Nanobody design against a bacterial MaoC-like domain-containing protein

This site on a bacterial MaoC-like domain-containing protein asks a binder to handle several kinds of chemistry at once. An exposed strand offers backbone hydrogen bonds and hydrophobic side chains, while acidic and basic residues crowd around it.

Target sequence: MARLLNESEMQQHIQNMEAGDRFITKSRVITKTDLELYAISTGDTHPMFLSEEQARDAGWKTQLVPGLLTFSIAVGLLIQSGFISDVKAFLGTDKVKFNSPVYPYDTIRVETEVLSKKQTKSGDWICSYKWIVRNQNDVAVAEGENT

Starting nanobody, numbered sequentially along the chain: QVQLVESGGGLVQAGGSLRLSCAVSGRISDDYFMGWFRQAPGKEREFVATILWAGHTALYADSVKGRFTISRDTAKNMVFLQMNSLKIEDTALYYCAVGDLGVLLNKIKPHDINYWGQGTQVTVSS

The binder's CDR3 runs along target residues Asp21 to Lys26, CDR1 meets target Lys26 and Ser27, and CDR2 reaches target Arg109, Glu111 and Asp138. All structures and substitution effects here come from computational prediction, not measurement. The starting design serves as the first lead.

For Leu101→Arg/Asp112→Leu, the prediction is that binding is sharply down. In the current lead, binder Leu101 rests against target Ile24 and Lys26, and binder Asp112 hydrogen-bonds to target Ser8. The variant cannot be placed reliably, so charge repulsion near Lys26 and loss of the serine bond are only possible explanations.

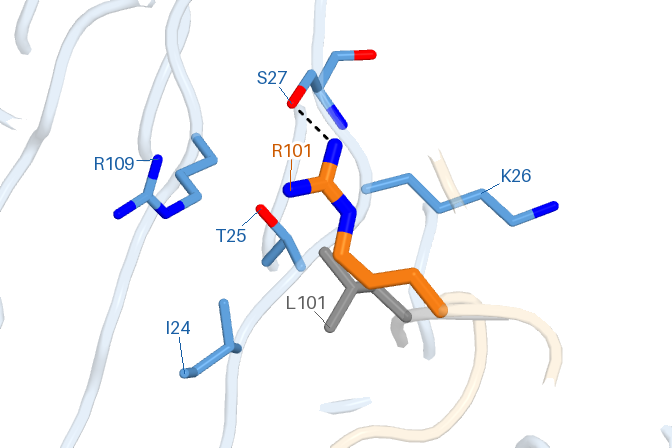
Binder Leu101→Arg is shown with target Ile24, Lys26 and Arg109, the old side chain in gray, the new in orange and the target in blue. Here and below, any dashes link polar atoms that lie close in one sampled model; the text follows the consensus of the predictions, so the two can differ.

The Gly55→Asp/Leu59→Asn variant is assessed next, and its modelled binding is far weaker than the current lead's. In CDR2, Gly55 grazes target Arg109 and Asp138, while Leu59 lies against target Arg22. No dependable complex emerges, though an acid near Asp138 and reduced nonpolar contact with Arg22 could both be costly.

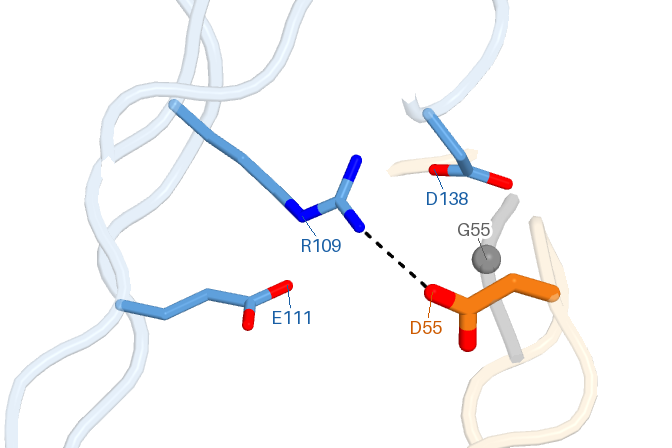
Binder Gly55→Asp is shown with target Arg109, Glu111 and Asp138.

Leu52→Phe/Gly102→Arg is expected to lower affinity greatly. Both original residues engage target Ile24, Leu52 through its side chain and Gly102 through its backbone, which also bonds to target Gln12. Larger residues may crowd this close approach, but the variant's position is too uncertain to tell.

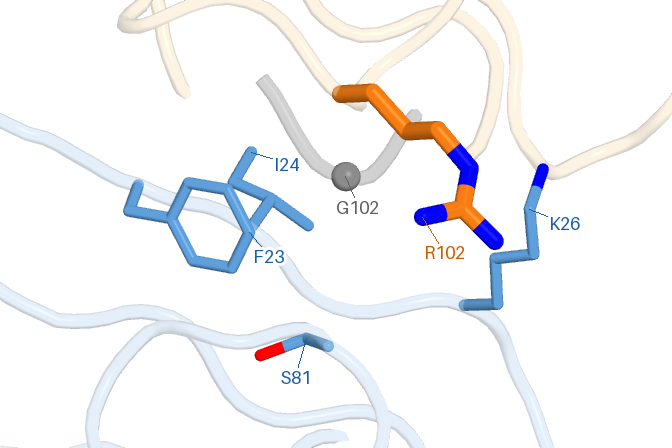
Binder Gly102→Arg is shown with target Phe23, Ile24, Lys26 and Ser81.

The computed call for Asp100→Val/Gly102→Asn is that binding is up. Binder Val100 only brushes target Lys26, which the aspartate leaned on. Gly102's backbone bonds to target Gln12 and Ile24 give way to Asn102 contacts with target Phe23, Thr25, Lys26 and Ser81, including a hydrogen bond to the Lys26 backbone. Binder Val103 now pairs with the Ile24 backbone. A compact amide plausibly fills space that glycine leaves empty, although neither substitution is tested alone. This variant becomes the current lead.

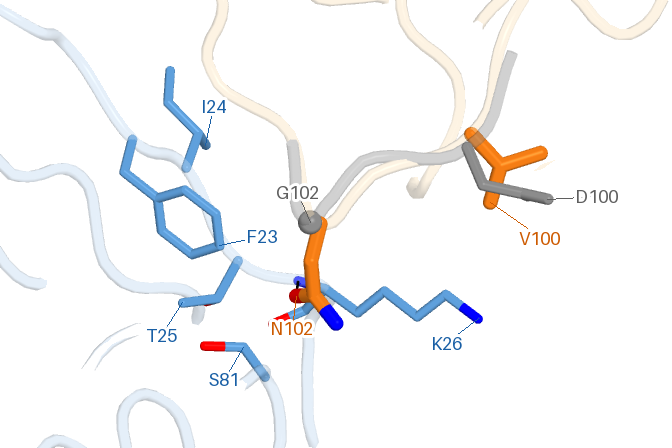
Binder Asp100→Val/Gly102→Asn is shown with target Phe23, Ile24, Thr25, Lys26 and Ser81.

For the Thr57→Asn/Lys107→Asn variant, predicted binding is much weaker than that of the current lead. Binder Asn57 keeps threonine's hydrogen bond to target Glu111. Binder Asn107, however, makes no lasting contact where lysine forms salt bridges with target Glu18 and Asp21. Removing the positive charge from this acidic patch is the likelier cause.

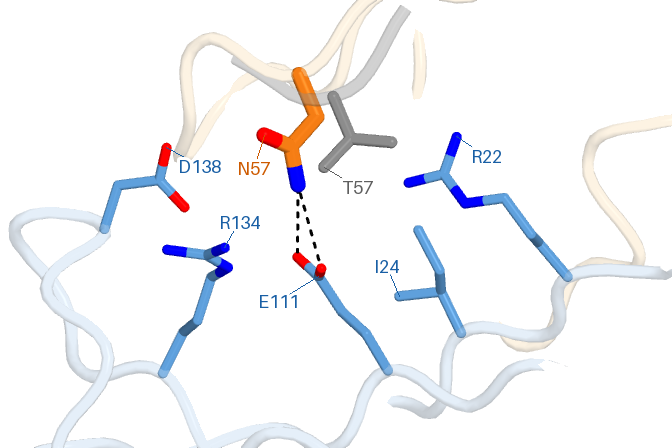
Binder Thr57→Asn is shown with target Arg22, Ile24 and Glu111.

Leu101→Val/Leu104→Arg is expected to lower affinity. Binder Val101 retains leucine's contacts with target Ile24, Thr25 and Lys26. Binder Arg104 still touches target Met17 and Asp21, adding a salt bridge to the latter and a bond to the target Gln11 backbone, but it loses leucine's contact with target Phe23. Binder Ala54 also loses its backbone bond to target Arg109. The new polar contacts apparently do not repay these losses.

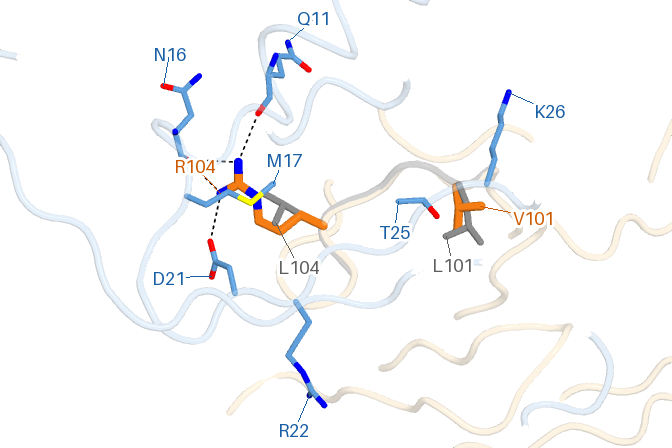
Binder Leu101→Val/Leu104→Arg is shown with target Gln11, Met17, Asp21 and Lys26.

With Leu104→Tyr/Leu105→Ile, predicted binding is up. Binder Tyr104 keeps leucine's contacts with target Asp21 and Phe23 and exchanges target Met17 for His13 and Phe83, suggesting that a large ring suits this aromatic cluster. Binder Ile105 preserves the backbone bond to target Arg22 and the contact with target Ile24, and now also rests against Arg22. Binder Lys107 gains a bond to the target Asn16 backbone, while binder Thr57 and Leu59 loosen from target Glu111 and Arg22, respectively. Both substitutions enter the current lead, their contributions unseparated.

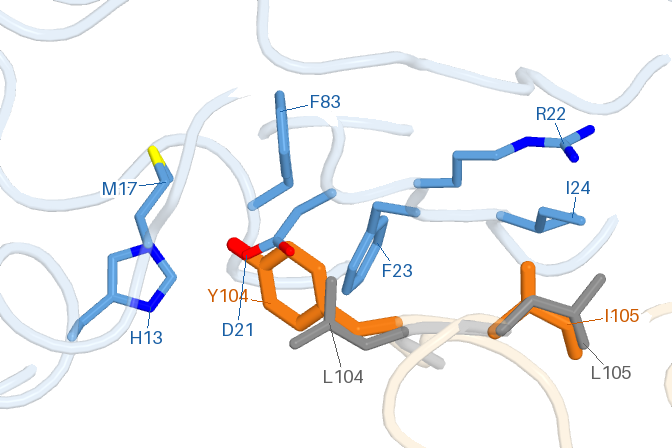
Binder Leu104→Tyr/Leu105→Ile is shown with target His13, Arg22, Phe23, Ile24 and Phe83.

The next variant is Gly55→Asp/Leu101→Ile, whose modelled binding falls far below the current lead's. Unlike glycine, binder Asp55 forms a salt bridge with target Arg109, but it also brings negative charge close to target Glu111 and Asp138. Binder Ala54 and His56 lose their hydrogen bonds to Arg109 and Asp138, perhaps through that repulsion. Binder Ile101 keeps target Ile24 but trades Lys26 for Thr25, which may also matter.

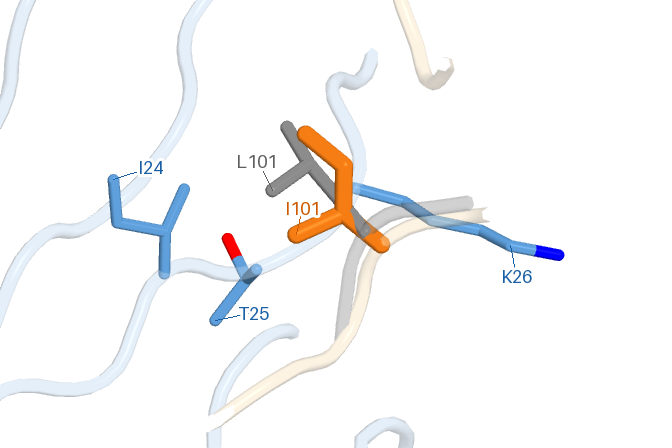
Binder Leu101→Ile is shown with target Ile24, Thr25 and Lys26.

Leu101→Ile/Tyr104→Leu is expected to cut affinity sharply. Here binder Ile101 retains leucine's partners, target Ile24 and Lys26. Binder Leu104 touches target Met17 and Asp21 but misses tyrosine's three aromatic partners, and binder Lys107 loses its bond to target Asn16. Lost ring contacts are a plausible cause, though a penalty from isoleucine cannot be excluded.

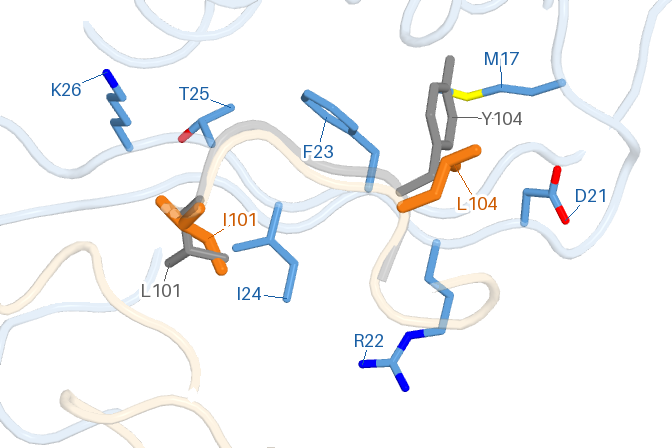
Binder Leu101→Ile/Tyr104→Leu is shown with target Met17, Asp21, Phe23, Ile24 and Lys26.

The computed call for Leu101→Tyr/Tyr104→His is that binding is steeply down. Binder Tyr101 adds target Thr25 to leucine's contacts, while binder His104 retains only target Phe23. The backbone bonds that binder Ala54, His56 and Asn102 make in the current lead, to target Arg109, Asp138 and Ile24 respectively, disappear. Histidine may be too small to span the aromatic cluster, and bulk at binder position 101 may displace the loops.

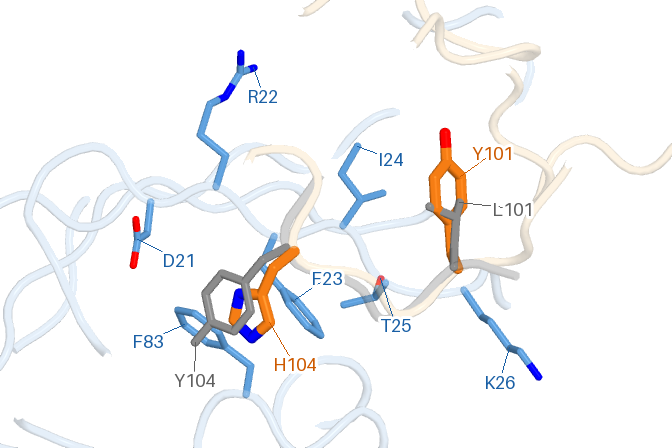
Binder Leu101→Tyr/Tyr104→His is shown with target Phe23, Ile24, Thr25, Lys26 and Phe83.

For the Ile105→Val/Asn106→His variant, predicted binding is far weaker than the current lead's. Both residues preserve their predecessors' contacts, Val105 with target Arg22 and Ile24, and His106 with target Asp21 and the Arg22 backbone. Neighbouring binder Lys107, however, loses its salt bridge to target Glu18 and its close fit against Asp21, so the cost may be indirect.

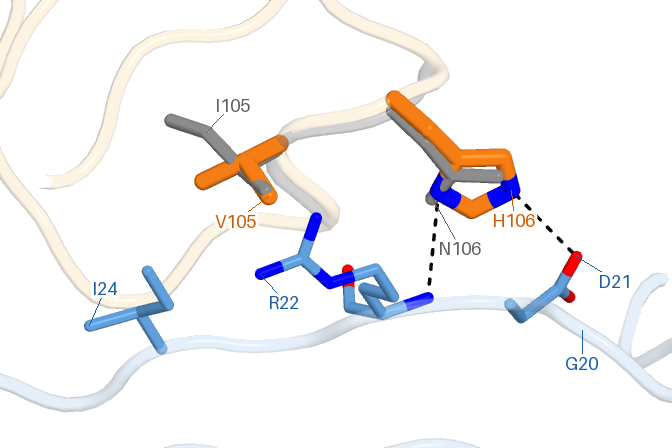
Binder Ile105→Val/Asn106→His is shown with target Gly20, Asp21, Arg22 and Ile24.

Ala54→Trp/Lys107→His is expected to reduce affinity greatly. Binder Trp54 lies against target Arg109 but lacks alanine's backbone bond to it. Binder His107 manages a hydrogen bond to target Asp21 in place of lysine's salt bridges and bond to target Asn16. Binder His56 and Asn102 lose backbone bonds too. A short, mostly neutral histidine probably serves the acidic patch poorly, though tryptophan may share the blame.

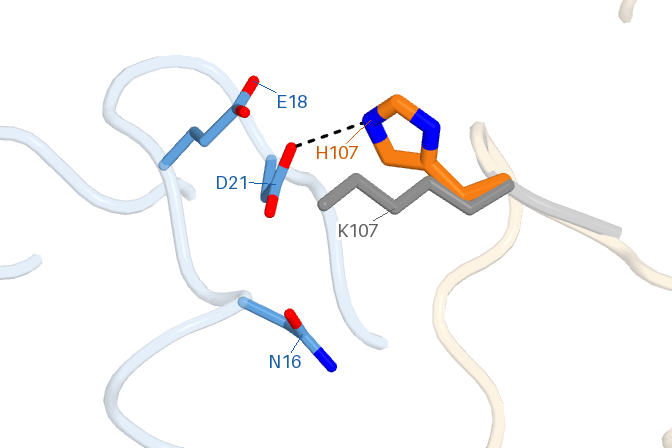
Binder Lys107→His is shown with target Asn16, Glu18 and Asp21.

For Thr57→Asn/Asn102→Phe, the prediction is that binding is sharply down. Binder Thr57 has only marginal contact in the current lead, whereas binder Asn102 nestles against target Thr25, Lys26 and Ser81. Phenylalanine is bulkier and lacks the amide's hydrogen bonding, but without a trustworthy bound structure that explanation stays tentative.

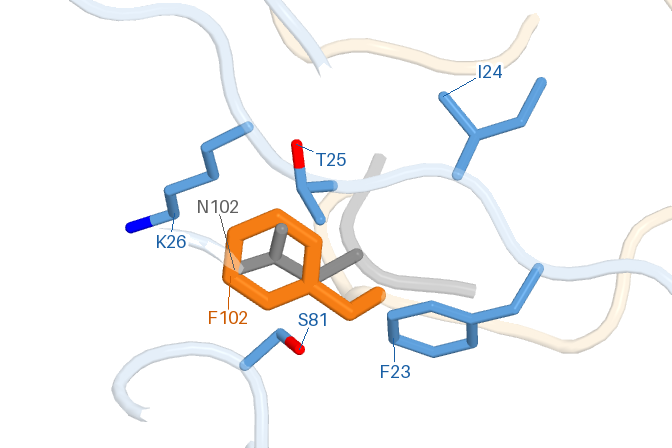
Binder Asn102→Phe is shown with target Phe23, Thr25, Lys26 and Ser81.

The Val103→His/Ile105→Val variant is modelled to bind much more weakly than the current lead. Both positions keep their contacts along target Arg22 and Ile24. Binder Val100 gains contact with target Lys26, and binder Ala54 loses its bond to target Arg109. These small shifts do not explain so large a drop.

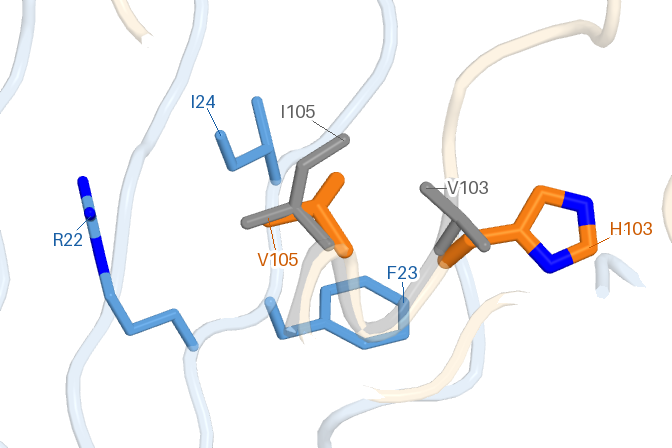
Binder Val103→His/Ile105→Val is shown with target Arg22, Phe23 and Ile24.

Leu101→Phe/Lys107→Arg is expected to lower affinity steeply. Binder Phe101 keeps leucine's partners. Binder Arg107 retains the salt bridge to target Asp21 but loses lysine's links to target Glu18 and Asn16, and binder Ala54 and His56 lose their backbone bonds. Shape may therefore matter alongside charge, although the added ring could also be responsible.

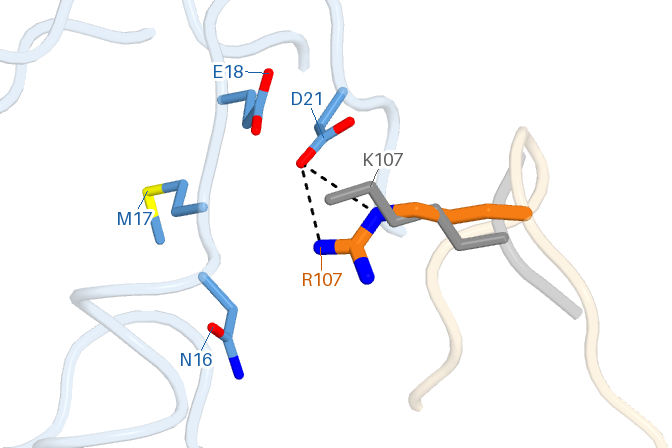
Binder Lys107→Arg is shown with target Asn16, Met17, Glu18 and Asp21.

The best design overall carries Asp100→Val/Gly102→Asn/Leu104→Tyr/Leu105→Ile. It is predicted to bind better than the starting nanobody, with moderate confidence in its modelled interface.

Final sequence: QVQLVESGGGLVQAGGSLRLSCAVSGRISDDYFMGWFRQAPGKEREFVATILWAGHTALYADSVKGRFTISRDTAKNMVFLQMNSLKIEDTALYYCAVGVLNVYINKIKPHDINYWGQGTQVTVSS

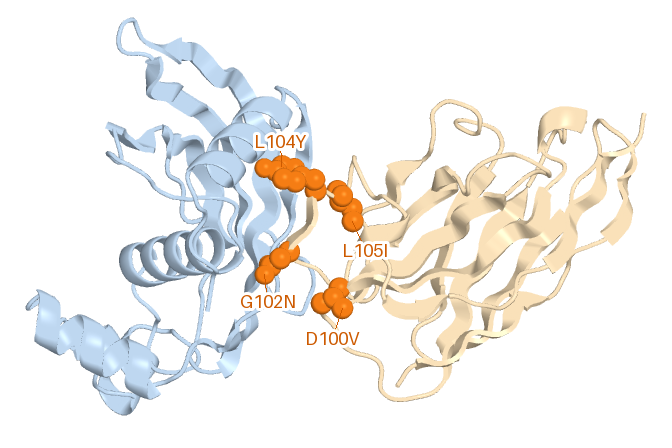
The final complex is shown with the target in pale blue, the binder in pale orange and the substituted side chains as orange spheres.

The predictions favor a CDR3 that pairs its backbone with target Arg22 and Ile24 through binder positions 102, 103 and 105. In the binder, they favor leucine at 101, a compact amide at 102, valine at 103, tyrosine at 104 against the aromatic cluster, and isoleucine at 105. Binder Asn106 and Lys107 serve the acidic patch, with lysine reaching both target Glu18 and Asp21. Support comes from binder Leu52 against target Ile24, and from hydrogen bonds joining binder Asp31, Ala54 and His56 to target Ser27, Arg109 and Asp138, respectively. The predictions argue against an acid at binder position 55, bulky residues at 102, valine at 105, and replacing Leu101 or Lys107. Because every variant changes two residues, each single-position preference remains an inference.